An arginine on a helix of HypA, a hydrogenase maturation factor, lay at the centre of the site studied here, where both chains of an antibody Fv converged on it. All structures and changes in binding came from computational modelling of the interface, and none was measured. Residues were numbered sequentially along each chain, without an antibody numbering scheme.

The target sequence was: MHEVGLAEDLIAAALRRSAGRRVVRAKVHVGTRHRVDQASMEQAFAMVAQGTDLEGAALEMVVVPATSTCRACGTRIQAPDLVMSCTGCGGLDLTLSGGDELMLESIELAPSAQSRAS

The starting Fv was: VH: QVQLQQSGPGLVKPSQTLSLTCGISGDSVSSSTSVWNWLRQSPSRGLEWLGRTYYRSSWSNDYAVSMKSRITINPDTSRNQFSLQLNSVTPEDTAVYYCARDDPDNGGPPDSLADVWGRGTLVTVSS VL: QSVLTQPPSASGTPGQRVTISCSGSSSNIGSGGVNWYQQVPGKPPKLLIYYNNKRPSGVSDRFSGSKSGTSASLAISGLQSEDEADYYCEALDFRILDDVFGGGTKLTVL

Predicted starting complex, target first:
């Protein structure tokens, strides 16, 4: 249940920032190296959010790709994970950066006049 | 205008309990939007968040992990104040202690440390 | 010892641009928004930047923030003598669910 763990981390952070206020939207960044798709992440998010102040909140997910850089020719390749060879020169000396993001960018709170039942 | 008035002793002996009170005027400690924080600041560790209390449909507390075993923050609706108790103090607890309100904008994320601060109370822990 | 790492000091002359760095980890700066606070000696901290690069009402546009990976930066353009203060970065750490702070940077205006 990899997606559930990611959702738990994001929702815990959102609840900490919301301080008991109802959340209507959360914007997150998820790197491709976590190997989740949007539908699976939305399902996990909705499941973990049940019974919390994030219940029913819209999830806006930005997918962040990894970048492989060829040390021989400097070609940069964006892909879900490290590529096996350079598309520019065929070299095998590649380094990987990015794609490991798990970030809560922002939350949107419901109107401040809202009162919460326990 | 919201104002915070801190009170409490400025000198505490090691192993005793540090107790501070923050009185509130211009707002209610049970405000459905406000969050009531305690923080401290020392030359050696800089600024530290200690914990918070807030009321929505019930009272909630969040405490810093490093403080959980020793800290209590209590609201008092009848006096419109909230208190800090820190047990088993050592000289490392010497700091200026601040109470602070955070009242996040409607429709915006609540990410400020505070919009209203008390004046600060220097508490020295010394034998 | 602070969780986030800042240089202990920075300096510049009036009119210059100065940057202050803040380094963290994937569980704090890498996972959440970064706030910056200005503290004039003898006063409590004042929020300067929130959610990486946003300014509260009343904060000059000479102050700007940015974030890349697990590092953040505060930039001050058109440096003025009243900018001499301590500057702190702060983020929520997702692993421990605490607000964590940098050790502060003392900015001197020469």

That arginine, target R16, formed a salt bridge with light-chain D99, lay against heavy-chain W49 and light-chain L92, and was hydrogen-bonded to heavy-chain R52 and the backbone of light-chain L97. The heavy chain also covered the target loop from A19 to R21, while the light chain reached the strand around target L104. Each variant was compared with its parent sequence, the best design at that point.

Once heavy-chain Y54F and light-chain A91D and L97V were introduced, the Fv was predicted to grip the target more loosely than the parent sequence. Y54 had rested on target A19, L97 had touched target A12 and R16, and A91 had made no steady contact. The variant could not be placed reliably, and the loss could not be assigned to any one mutation.

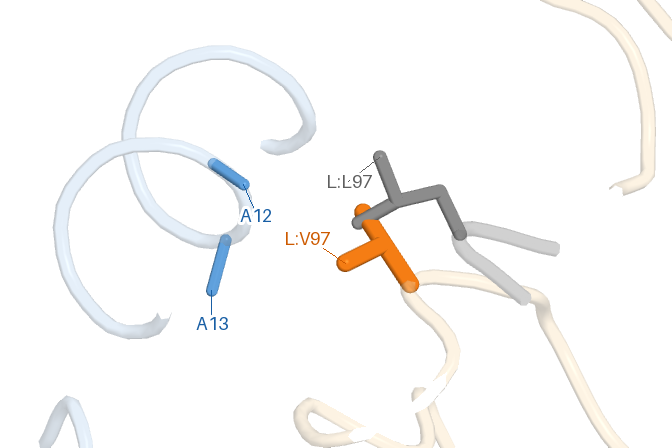
Light-chain L97V beside target A12 and A13, with the old side chain in gray, the new one in orange and target residues in blue. Only one of the repeated predictions is pictured each time, with dashes for its possible hydrogen bonds; the text goes by what most predictions agree on, which may be fewer bonds.

Predicted binding strength for the heavy-chain P110E variant was lower than for the parent sequence. Neither residue at this CDR-H3 position held a steady contact with the target, so contacts did not explain the result. Proline may have helped by restraining the loop.

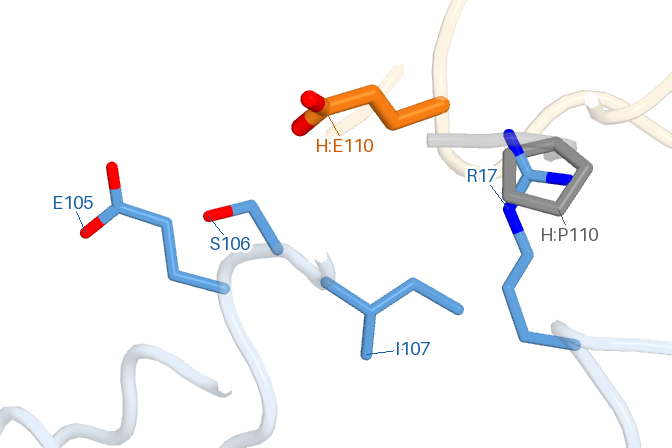
Heavy-chain P110E near target R17 and E105 to I107, with the old binder laid onto the new pose.

Heavy-chain R52S was flagged as probably far looser in predicted binding. In CDR-H2, R52 had hydrogen-bonded to the backbone of target R16 and lain against R16 and A19, despite the neighbouring positive charge. Serine gave no dependable model of the complex and was presumably too short to supply those contacts.

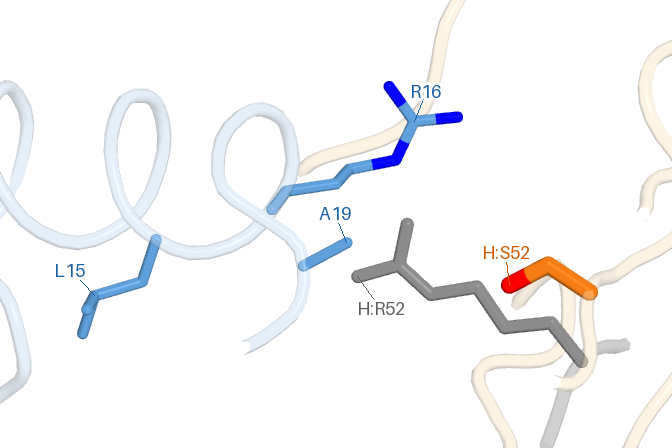
Heavy-chain R52S with target L15, R16 and A19.

With heavy-chain T33N and V35F and light-chain S31V in place, the Fv was expected to hold the target far more loosely. The two CDR-H1 residues had only grazed the target, whereas light-chain S31 had shared a backbone hydrogen bond with target L104. No reliable arrangement emerged. Added bulk near the target loop or strand was a possible cause, but the mutations were not separated.

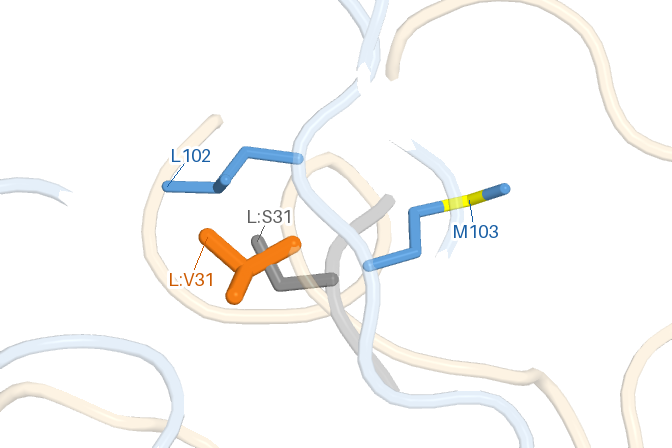
Light-chain S31V with target L102 and M103.

Computed binding for heavy-chain P104L seemed level with the parent sequence, and the mutation was not kept. In CDR-H3, proline had brushed target R21 and L109, and leucine packed more fully against the latter. Light-chain Y51 gained contact with target M103, but light-chain S31 lost its backbone bond to target L104, so gains and losses may have cancelled.

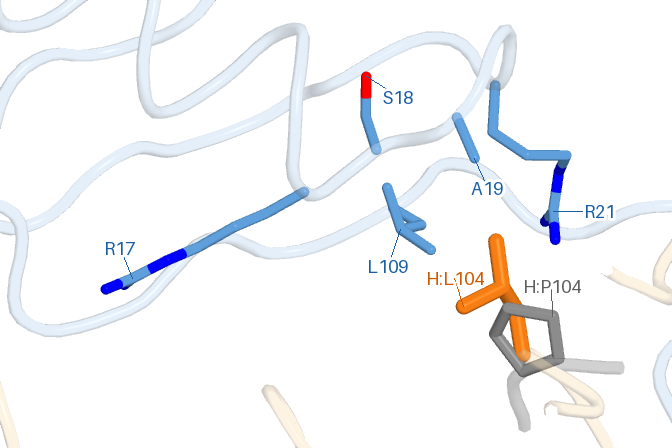
Heavy-chain P104L among target R17, S18, A19, R21 and L109.

Heavy-chain S32D emerged from the predictions as probably tighter than the parent sequence and was carried forward. Serine at this CDR-H1 position had scarcely reached target R21 and Q114. Aspartate hydrogen-bonded to target S112 and lay against Q114, to which its backbone also bonded, while heavy-chain T33 settled onto target R21. The carboxylate, a good hydrogen-bond acceptor, appeared to suit this polar edge of the site.

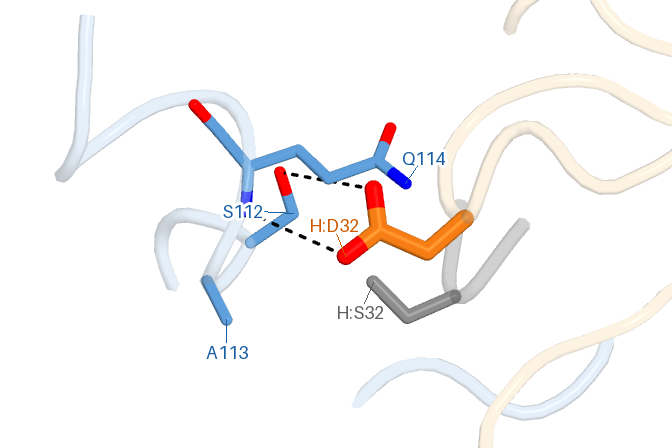
Heavy-chain S32D with target S112, A113 and Q114.

After heavy-chain S31H, the modelled grip was about as tight as that of the new parent sequence, and serine was retained. Histidine lay against target Q114, which serine had only skimmed. Extra contact with a flexible polar side chain apparently added little.

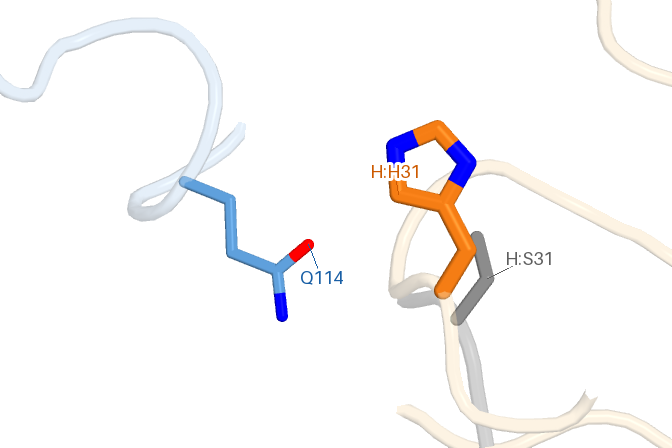
Heavy-chain S31H beside target Q114.

Predicted binding strength for the variant combining heavy-chain S30T and P109L with light-chain S31G was higher, and all three mutations were kept. Neither heavy-chain position contacted the target steadily, before or after. In the parent sequence, light-chain S31 was by now only brushing target L102 and M103, and glycine restored the CDR-L1 backbone bond to target L104. Its small size and flexibility may have let the backbones approach, although its contribution was not isolated.

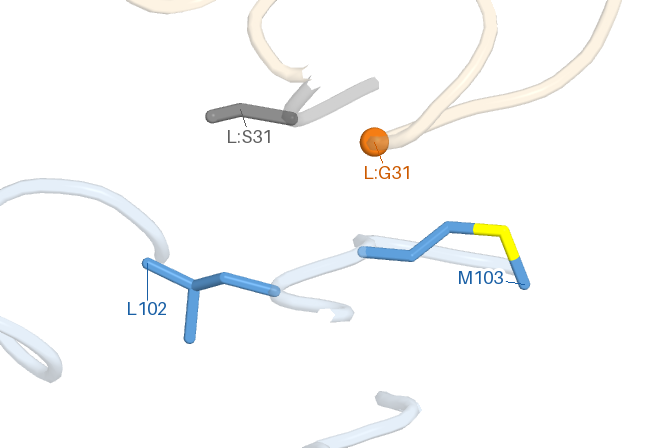
Light-chain S31G with target L102 and M103.

The predictions marked heavy-chain R52M as probably looser than the parent sequence. Methionine still lay against target R16 but lost the bond to its backbone and the contact with target A19. Together with the larger penalty for serine, this suggested that a long side chain supplied part of arginine's contribution and its polar tip supplied more.

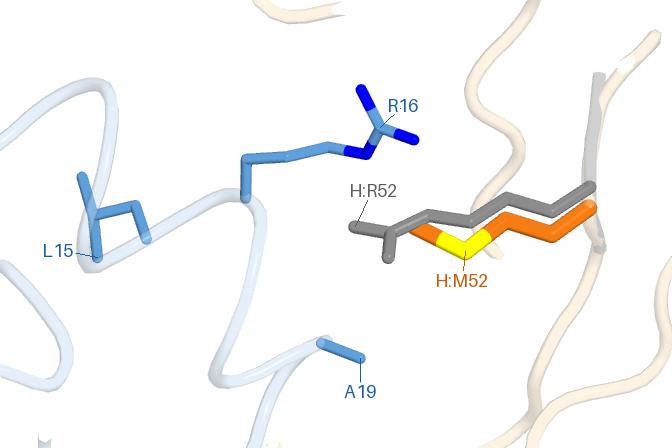
Heavy-chain R52M with target L15, R16 and A19.

Once heavy-chain G108I was made, the Fv was expected to grip about as tightly as the parent sequence, so glycine stayed. Isoleucine reached target E108, where glycine had held no steady contact. Backbone hydrogen bonds also formed from heavy-chain P104, G107 and L109 to target R21, L109 and I107, respectively. However, the salt bridge between heavy-chain D105 and target R21 disappeared, perhaps offsetting these gains.

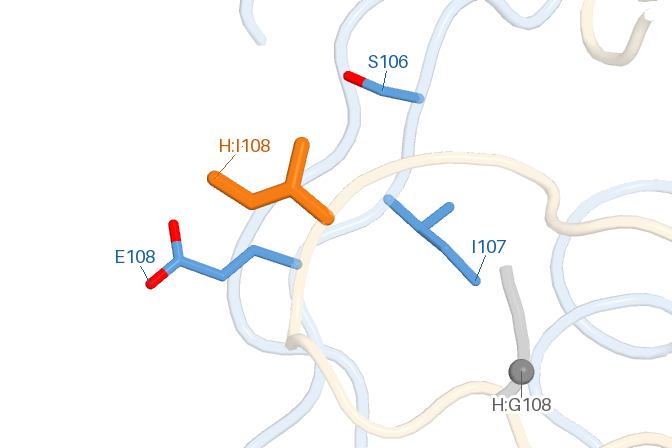
Heavy-chain G108I near target S106, I107 and E108, with the old binder laid onto the new pose.

Modelled binding strength for heavy-chain R56F was far lower than for the parent sequence. This CDR-H2 arginine had hydrogen-bonded to the backbone of target A19 and stretched along G20 and R21. With phenylalanine, the position of the Fv became uncertain, plausibly because a rigid ring without a hydrogen-bond donor matched the exposed loop backbone poorly.

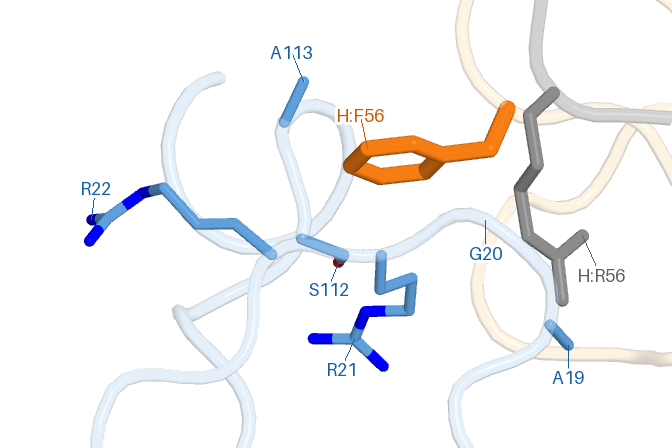
Heavy-chain R56F with target A19 to R22, S112 and A113.

Heavy-chain P104L, made again in the current parent sequence, was flagged as probably tighter in predicted binding and was carried forward. Proline's glancing contacts with target R21 and L109 gave way this time to leucine packing against target A19. The backbone of heavy-chain T30 gained a bond to target Q114, and that of heavy-chain D32 gained bonds to target R21 and Q114. Since the same mutation had earlier been neutral, its benefit seemed to depend on the mutations accepted in between.

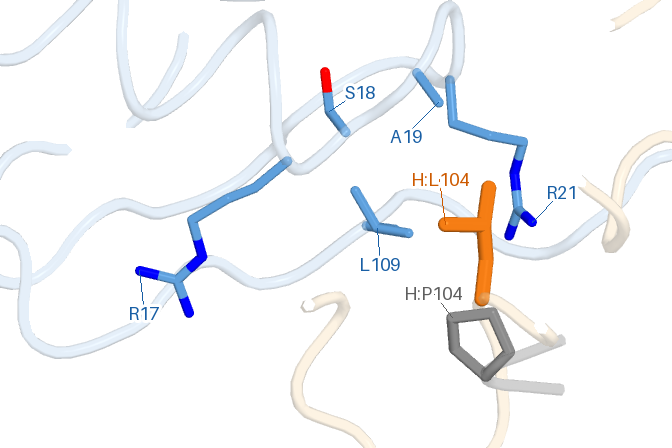
Heavy-chain P104L with target R17, S18, A19, R21 and L109.

With heavy-chain R52K and light-chain Y51F and D98R, the Fv was predicted to grip far more loosely. Lysine kept the bond to the target R16 backbone but no longer packed against that residue, and neither did heavy-chain W49. Phenylalanine touched target H29, M103 and E105 but lacked tyrosine's bond to the E105 backbone. Light-chain position 98 made no steady contact in either form. Heavy-chain L104 shifted from target A19 to L109, heavy-chain P110 left target I107, and light-chain F94 gained target L102. Poorer enclosure of R16 may have mattered, but no single mutation could be blamed.

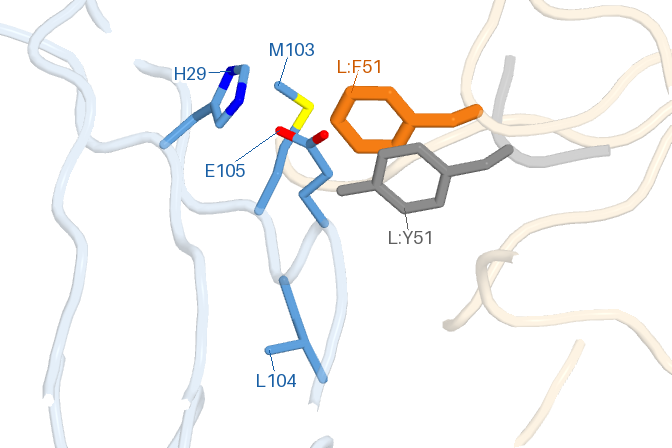
Light-chain Y51F near target H29 and M103 to E105, with the old binder laid onto the new pose.

Computed binding strength for the heavy-chain S31R, D32R and Y54K variant was far below that of the parent sequence. S31 had only grazed target Q114, but D32 had bonded to target R21, S112, A113 and Q114, and Y54 had covered target A19. No trustworthy complex was obtained. Added positive charge near target R21 and removal of the D32 and Y54 side chains were all plausible contributors.

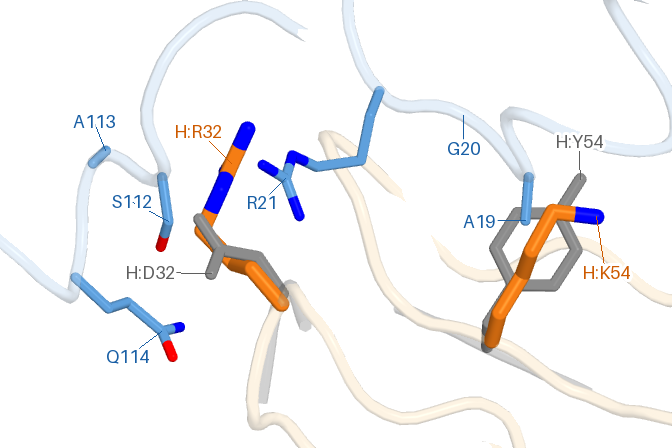
Heavy-chain D32R and Y54K near target A19 to R21 and S112 to Q114, with the variant laid onto the earlier design's pose.

Heavy-chain Y54G registered in the predictions as probably far looser than the parent sequence. Glycine removed the ring that had rested on target A19, and the Fv could no longer be placed with confidence. The lost packing offered one explanation, and a more flexible CDR-H2 another.

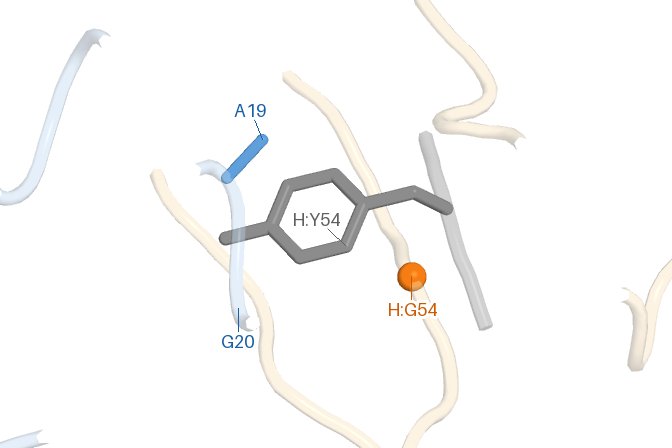
Heavy-chain Y54G with target A19 and G20.

The best design overall carried heavy-chain S30T, S32D, P104L and P109L with light-chain S31G. It was predicted to bind far better than the starting Fv, and its interface was modelled with moderate confidence.

Its sequence was: VH: QVQLQQSGPGLVKPSQTLSLTCGISGDSVTSDTSVWNWLRQSPSRGLEWLGRTYYRSSWSNDYAVSMKSRITINPDTSRNQFSLQLNSVTPEDTAVYYCARDDLDNGGLPDSLADVWGRGTLVTVSS VL: QSVLTQPPSASGTPGQRVTISCSGSSSNIGGGGVNWYQQVPGKPPKLLIYYNNKRPSGVSDRFSGSKSGTSASLAISGLQSEDEADYYCEALDFRILDDVFGGGTKLTVL

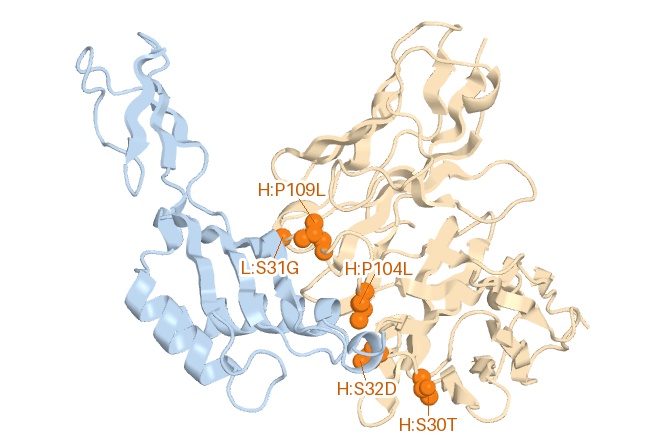
The final complex, with the target in pale blue, the binder in pale orange and side chains that differ from the start as orange spheres.

Taken together, the predictions favored a binder that enclosed target R16 with an acidic partner at light-chain 99 and nonpolar packing from heavy-chain W49 and light-chain L92 and L97, although not all were tested individually. Along target R16 to R21, they favored long hydrogen-bond donors, namely arginines at heavy-chain 52 and 56, with tyrosine at 54 over target A19. Aspartate at heavy-chain 32 suited the polar edge around target S112, and leucine at heavy-chain 104 helped once the other accepted mutations were present. Proline was preferred to glutamate at heavy-chain 110 and, less certainly, glycine suited light-chain 31 beside the target strand. The predictions disfavored shortening the CDR-H2 contact residues, removing the arginines' polar tips and, tentatively, crowding positive charge near target R21. They gave no clear reward for new contacts made at the expense of an existing salt bridge or backbone hydrogen bond.